Scientist: How does a small protein grip a surface that mixes exposed backbone, greasy side chains and scattered charges? That is the problem posed by this DNA mismatch repair protein from an unclassified Caudoviricetes virus.

The target sequence is: MDIRSKVFETVENAVNNDKRYNEYFIIVRGDGFYYVVGKDAITLRLILDLNSCKDMVSFASDKLDEILSKIIRNGFRVAIIPIK

The starting minibinder is: MSPEAERLLPVAEDKARARVAREKGLRPADVEVRLVDAEPRPEGDRIAYTFRLAVGFPDDGRTIYELVEIVLYVPR

The two are predicted to dock like this:
């Protein structure tokens, strides 16, 4: 299973098993990278002033502090979950 | 960041950490605090520093981050 499919499945499983995920901006932690998918990816691209229409955003682990701060500043609560 | 805000930051961090640890039933060592920003605002004979902090804590196999605001005052 490719990385995209694993990330989408991870988020789908989390949301299906816990209603609190409706309240969170979800970041998936992989090996060396973080991933954001779906509606949250669209939101993140707006926060980052990016023109992409992709439903998945990835960033290296050393960018977490910067990106997390921007998400939090925009009023979101964030859940970081491990892939799978 | 101004020298006053730098001096106050550890105080704001400790307050935010203690509040979240107490609210969540965690040890302070389990709570992570990251500065988002610090904004000064004159208020009469004082300056109010609003610290916005991303406070992280473990919850059910995941890590949650929330915004906590701490306001500290210093004389003008």
């Amino acid at each position: 299973m490719d990385i995209r499919s694993k990330v989408f499945e991870t988020v789908e499983n989390a949301v299906n098993n816990d209603k609190r995920y409706n309240e969170y901006f979800i970041i998936v932690r992989g090996d060396g990278f973080y991933y954001v998918v779906g509606k949250d990816a669209i939101t993140l691209r707006l926060i980052l002033d990016l023109n992409s229409c992709k439903d998945m955003v990835s960033f290296a682990s050393d960018k977490l502090d910067e990106i997390l701060s921007k998400i939090i500043r925009n009023g979101f609560r964030v859940a970081i979950i491990p892939i799978k | 960041m101004s020298p006053e805000a730098e001096r106050l930051l550890p105080v704001a961090e400790d307050k935010a950490r203690a509040r979240v640890a107490r609210e969540k039933g965690l040890r302070p060592a389990d709570v992570e605090v990251r500065l988002v920003d610090a904004e000064p605002r004159p208020e009469g004979d004082r300056i109010a520093y609003t610290f916005r902090l991303a406070v992280g804590f473990p919850d059910d196999g995941r890590t949650i981050y929330e915004l906590v605001e701490i306001v500290l005052y210093v004389p003008r």

Colleague: It lays its third strand along a target strand, pairing backbones with the target's Val78 and Ile80, while its side chains reach the neighbouring helices and loops. All structures and outcomes here are computed predictions, plausible but not measured. We compare each variant with the reference, the best design so far.

Scientist: The binder's Ala38, on the first strand, has no lasting contact with the target. Is A38V likely to hurt the interaction?

Colleague: No, it probably stays the same. Valine makes no lasting contact either, so the starting design remains the reference.

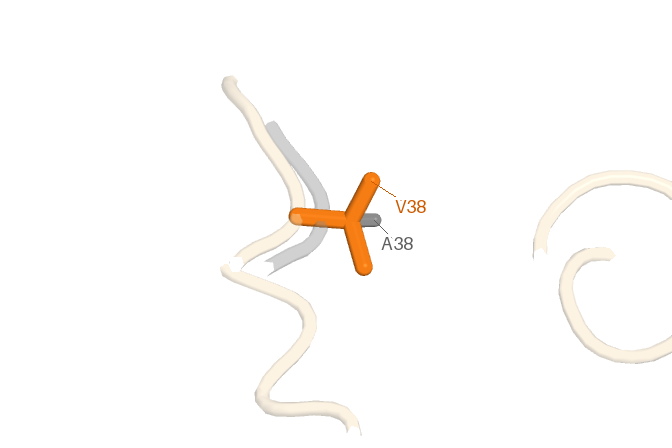
A38V, with no target residue near enough to draw; close-ups show the old side chain in gray, the new one in orange and target residues in blue. Dashes in these pictures mark polar contacts in a single prediction; the text follows the consensus of the predictions, so the two can differ.

Scientist: The binder's Thr63 pairs backbones with the target's Ile80, and its Leu67 rests against the target's Ile72. Is the version with T63N and L67Q a better binder?

Colleague: No, it is predicted to be poorer, so we drop it. Both contacts survive, and the binder's Asp60 gains a salt bridge to the target's Arg20, so the contacts don't explain the loss. Asparagine favors strands less than threonine does, but either mutation could be responsible.

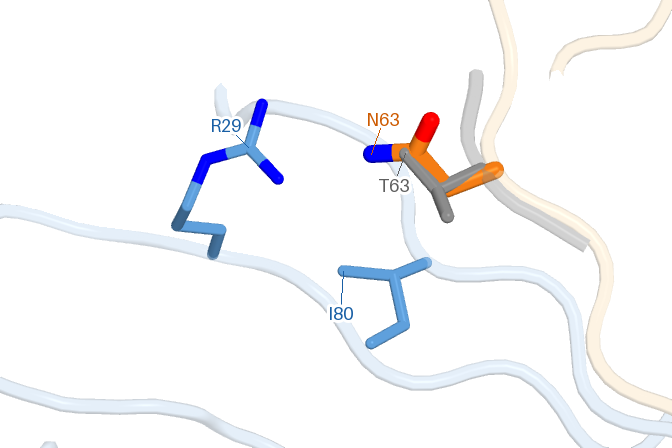
T63N beside the target's Arg29 and Ile80.

Scientist: The binder's Ile64, on the third strand, sits against the target's Tyr24 and Ala79. I64M: keep or toss?

Colleague: Toss; predicted binding worsens, and the binder no longer has a reliable placement. Methionine is also hydrophobic, so isoleucine's compact, branched shape may be what matters.

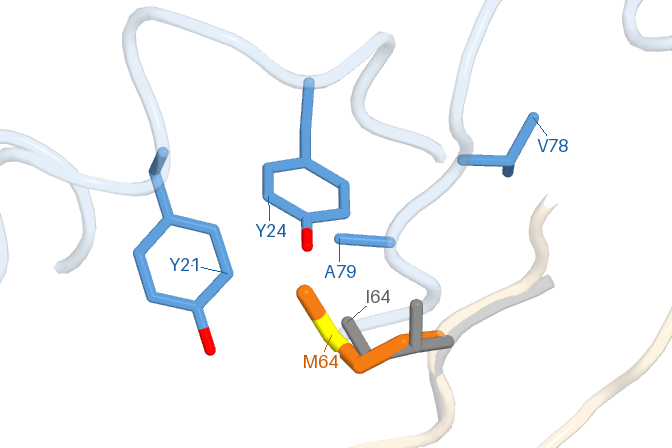
I64M near the target's Tyr21, Tyr24, Val78 and Ala79.

Scientist: The binder's Arg62 forms a salt bridge with the target's Asp18, hydrogen-bonds to Tyr21 and leans on Tyr21 and Ile81, close to the like-charged Arg20. Would R62Q hurt, together with I64F at the Tyr24 and Ala79 contact?

Colleague: Yes, probably severely, so the reference stands. How this variant docks is uncertain. Phenylalanine may be too bulky there, and glutamine gives up the charge, but we can't separate their effects.

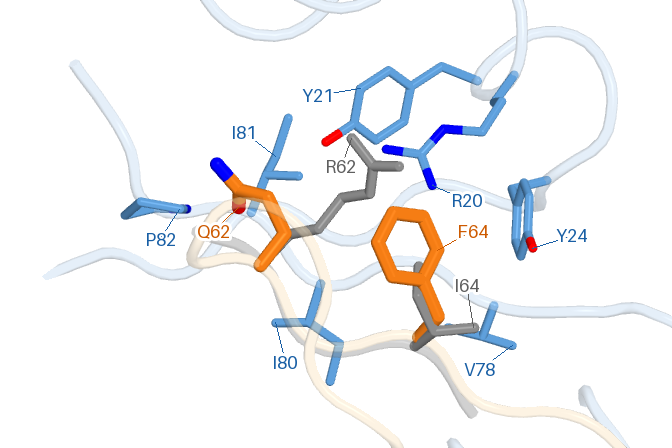
R62Q and I64F among target residues including Arg20, Tyr21, Tyr24 and Ile81.

Scientist: Starting again from Arg62, with its mixed contacts, and Thr63, with its backbone bond, does R62F plus T63M make a better binder?

Colleague: Yes, it is predicted to be better and becomes the reference. Phe62 nestles against the target's Ala14, Tyr21, Ile81 and Pro82, and Met63 keeps the backbone bond, though the binder's Arg34 leaves the target's Leu68. An aromatic ring plausibly suits that largely nonpolar patch and removes a positive charge near Arg20, but neither mutation is tested alone.

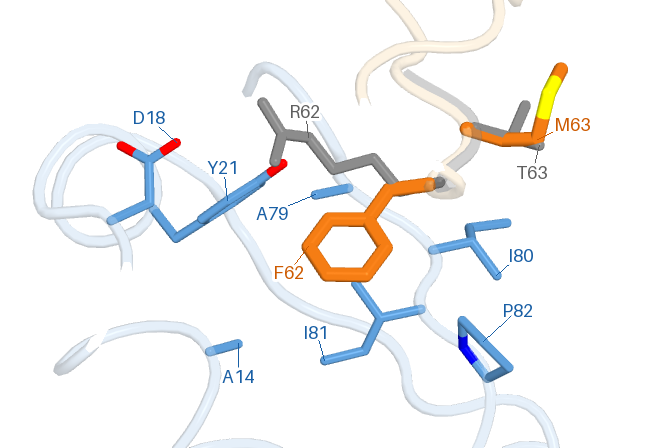
R62F and T63M with target residues including Ala14, Asp18, Tyr21, Ile81 and Pro82.

Scientist: Now the binder's Met63 pairs with the target's Ile80, and Leu67 still meets Ile72. M63N with L67K: keep or toss?

Colleague: Toss; predicted binding falls sharply. Both contacts persist. The binder's Phe62 loses the target's Pro82, while its Arg34 and Ala54 pick up Leu68 and Ile72, respectively. Asparagine may weaken the strand, or lysine may sit poorly by hydrophobic Ile72; the pair doesn't tell us which.

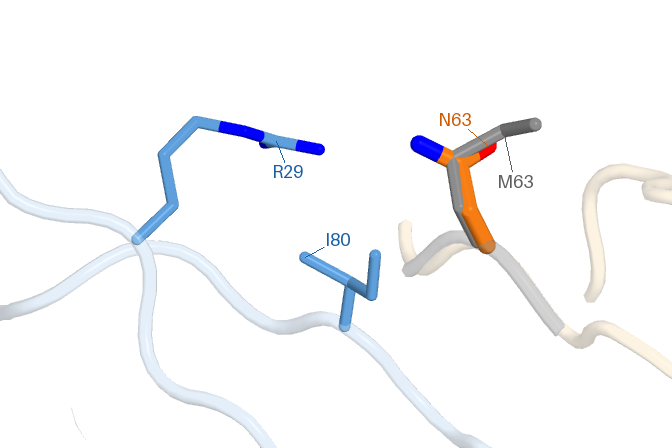
M63N beside the target's Arg29 and Ile80.

Scientist: The binder's Tyr65 covers the target's Leu68 and Ile80 and pairs backbones with Val78. Is Y65H likely to hurt?

Colleague: Yes, it likely does, and tyrosine stays. Histidine keeps the same partners, and the binder's Arg34 regains the target's Leu68. Presumably the smaller, more polar ring covers these hydrophobic residues less well.

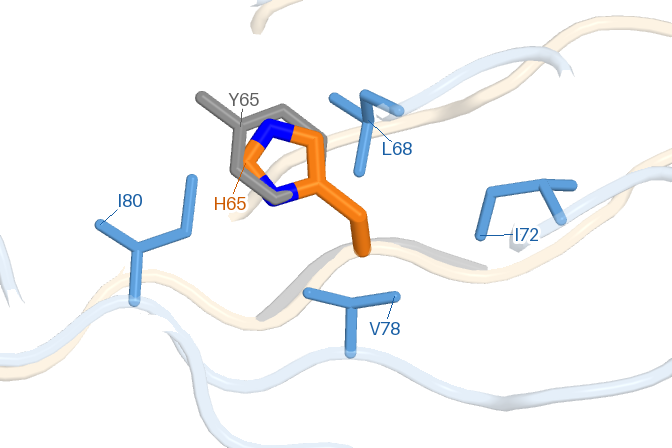
Y65H with the target's Leu68, Ile72, Val78 and Ile80.

Scientist: The binder's Ala54, on the second strand, just grazes the target's Ile72, while its Glu66 lies against the target's Arg77 in a salt bridge. Is the version with A54G and E66Q better?

Colleague: No, it is expected to bind less well, so we leave it. Gly54 still grazes Ile72, and Gln66 only brushes Ile72 and Arg77. Losing the charge pair could be the cost, as could glycine loosening the strand.

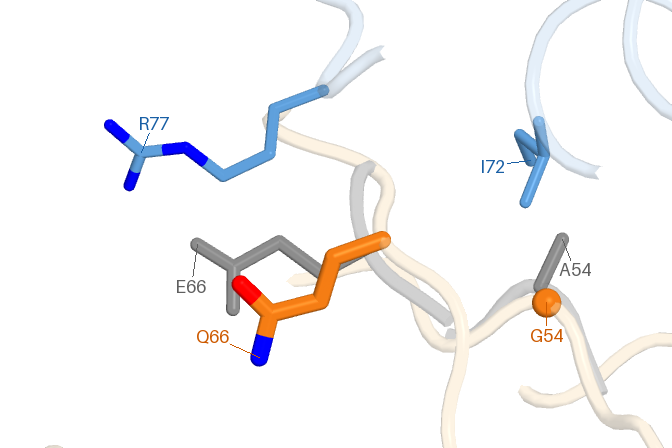
E66Q and A54G near the target's Ile72 and Arg77.

Scientist: The binder's Asp37, on the first strand, forms a salt bridge with the target's Arg73. D37W: keep or toss?

Colleague: Toss; modelled binding worsens. Tryptophan lies against Arg73, and the binder's Arg34 regains the target's Leu68. The binder's Arg52 also stops crowding Arg73 with its like charge. Apparently none of this repays the lost salt bridge.

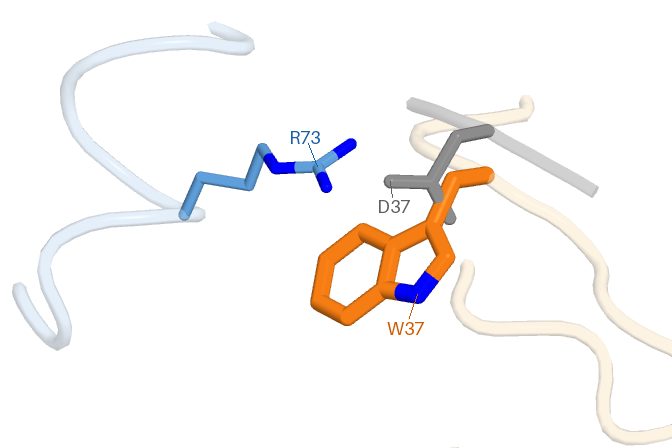
D37W beside the target's Arg73.

Scientist: Back at the binder's Tyr65, over the target's Leu68 and Ile80, would Y65A hurt the interaction?

Colleague: Yes, the predicted loss is large, and no dependable docking emerges. We retain tyrosine. Alanine can still make backbone bonds, so this result and the histidine one suggest a need for broad hydrophobic coverage.

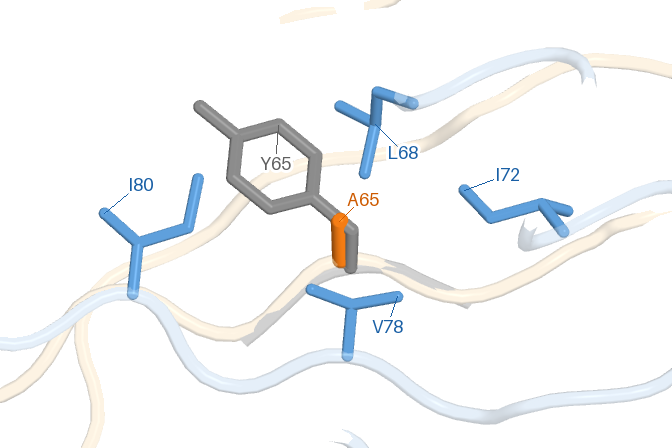
Y65A with the target's Leu68, Ile72, Val78 and Ile80.

Scientist: The binder's Leu67 rests on the target's Ile72. Is the L67G version a better binder?

Colleague: Yes, it is predicted to be better, and it is the new reference. Glycine hardly reaches Ile72, so the contacts don't account for the gain. Perhaps a long side chain crowds this spot. That would fit the glutamine and lysine variants, although both also carry Asn63.

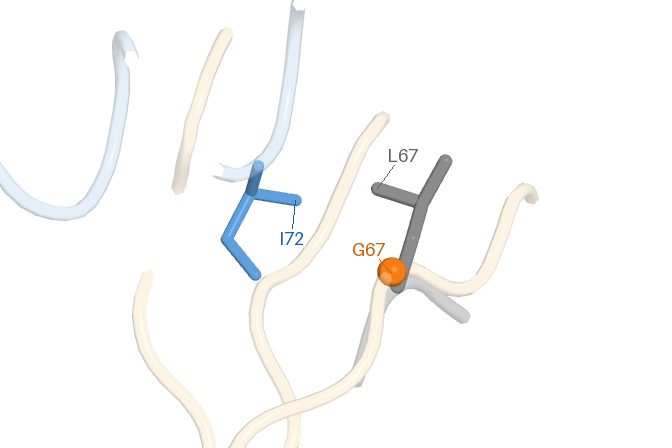
L67G beside the target's Ile72.

Scientist: The binder's Met63 holds the target's Ile80 through its backbone. M63L: keep or toss?

Colleague: Either; predicted binding is about the same, so the reference keeps methionine. The backbone bond remains, while the binder's Ile64 gains the target's Tyr21 and its Phe62 loses Pro82. A main-chain contact can plausibly tolerate such a swap.

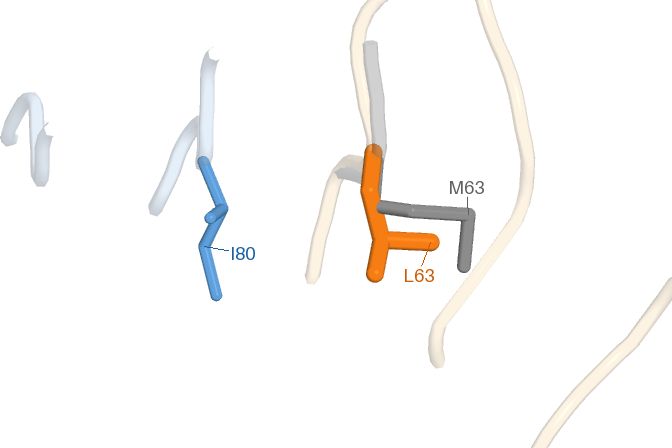
M63L beside the target's Ile80.

Scientist: The binder's Asp37 pairs with the target's Arg73, and its Ile64 with Tyr24 and Ala79. Are D37G and I64E together likely to hurt?

Colleague: Yes, the prediction is much worse, with no trustworthy binding arrangement, so neither is adopted. One removes a salt bridge partner and the other puts a charge at a hydrophobic contact. Either or both could be to blame.

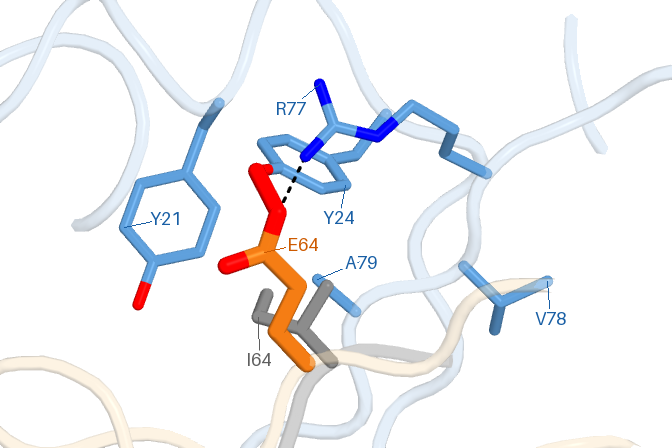
I64E near the target's Tyr21, Tyr24, Arg77, Val78 and Ala79.

Scientist: Taking the binder's Asp37 alone, with its bridge to the target's Arg73, is the D37Y version better?

Colleague: No, it is predicted to be poorer, and aspartate stays. Like tryptophan, tyrosine rests on Arg73, and the binder's Arg52 is no longer close to that charge. Both results suggest that Arg73 prefers an acidic partner to an aromatic one.

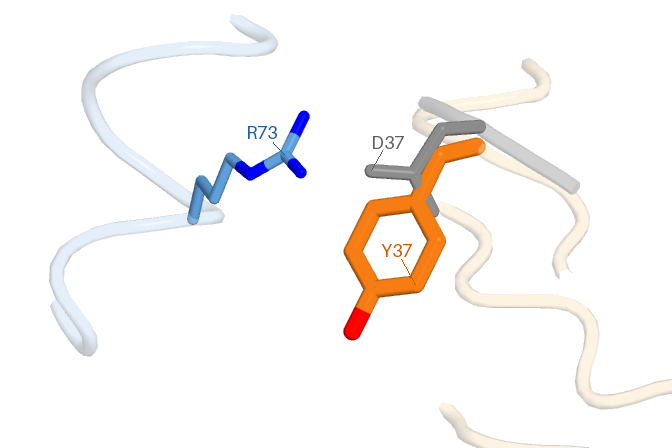
D37Y beside the target's Arg73.

Scientist: The binder's Asp59, on the second strand, has a salt bridge to the target's Arg20 and a hydrogen bond to Tyr21. D59E: keep or toss?

Colleague: Keep; predicted binding improves, making this the reference. Glu59 retains the bridge, and the binder's neighbouring loop residue Asp60 takes over the bond to Tyr21. The longer side chain may let the two acids share these partners more comfortably.

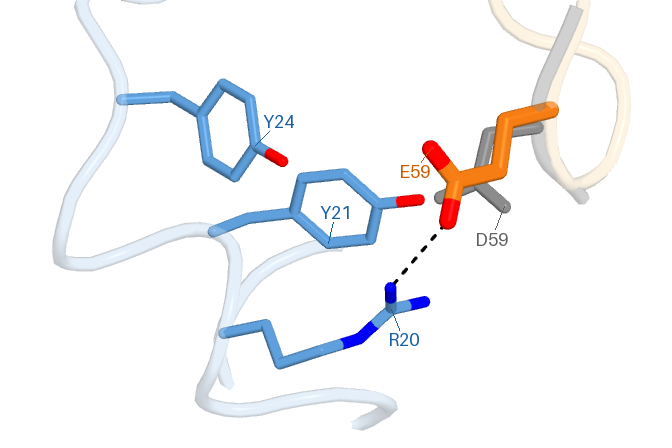
D59E with the target's Arg20, Tyr21 and Tyr24.

Scientist: The binder's Met63 pairs backbones with the target's Ile80, and the binder's Tyr73, further along that strand, has no persistent target contact. Would M63T with Y73R hurt?

Colleague: No, it should actually help, according to the prediction, and both are carried forward. Thr63 keeps the backbone bond, and the binder's new Arg73 makes no persistent contact, so the contacts leave the gain unexplained. Threonine suits strands, but neither mutation can take the credit alone.

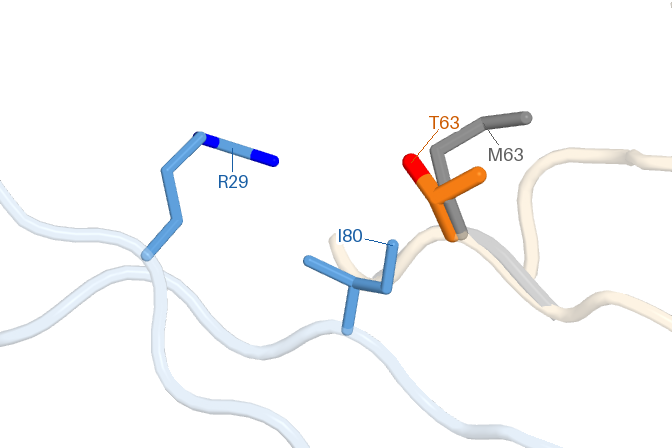
M63T beside the target's Arg29 and Ile80.

Scientist: Which design comes out best overall?

Colleague: That one. It carries D59E, R62F, L67G and Y73R, with threonine restored at position 63. It is predicted to bind far better than the starting design, and its modelled interface is confident.

Its sequence is: MSPEAERLLPVAEDKARARVAREKGLRPADVEVRLVDAEPRPEGDRIAYTFRLAVGFPEDGFTIYEGVEIVLRVPR

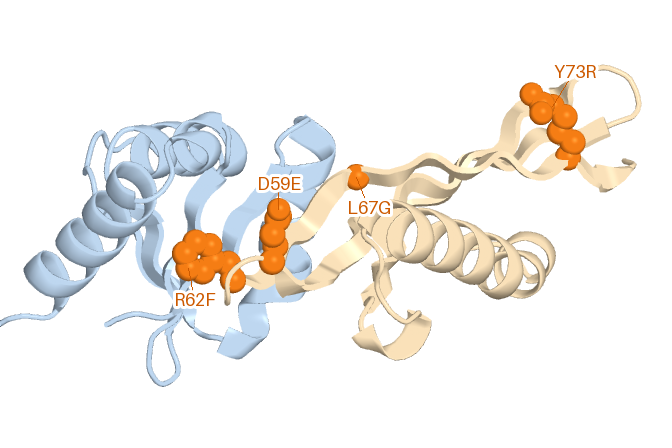
The final complex, with the target in pale blue, the binder in pale orange and side chains that differ from the start as orange spheres.

Scientist: So what does this target want from a binder?

Colleague: The predictions favor a strand that pairs with the target's Val78 and Ile80, through binder positions 65 and 63, and presents well-fitted hydrophobic side chains. That means tyrosine at 65 over the target's Leu68 and Ile80, and isoleucine at 64 against Tyr24 and Ala79. Phenylalanine at 62 appears to suit Ala14, Tyr21, Ile81 and Pro82, though it arrives with a second mutation. Position 63 accepts threonine, methionine or leucine, and 67 does best with glycine among the residues tried.

Around that core, the predictions favor acids facing the target's arginines: the binder's Asp37 at Arg73, and its Glu59 and Asp60 at Arg20. The binder's Arg34 also bridges to the target's Asp65, and its Val36 lies against Ser69, Ile72 and Arg73, though neither is varied. Its Glu66 rests on the target's Arg77, without a salt bridge in the final model.

They argue against shrinking the binder's Tyr65, replacing its Ile64 even with methionine, or trading its Asp37 for an aromatic ring. Asparagine at 63 combined with a long polar side chain at 67 is also disfavored.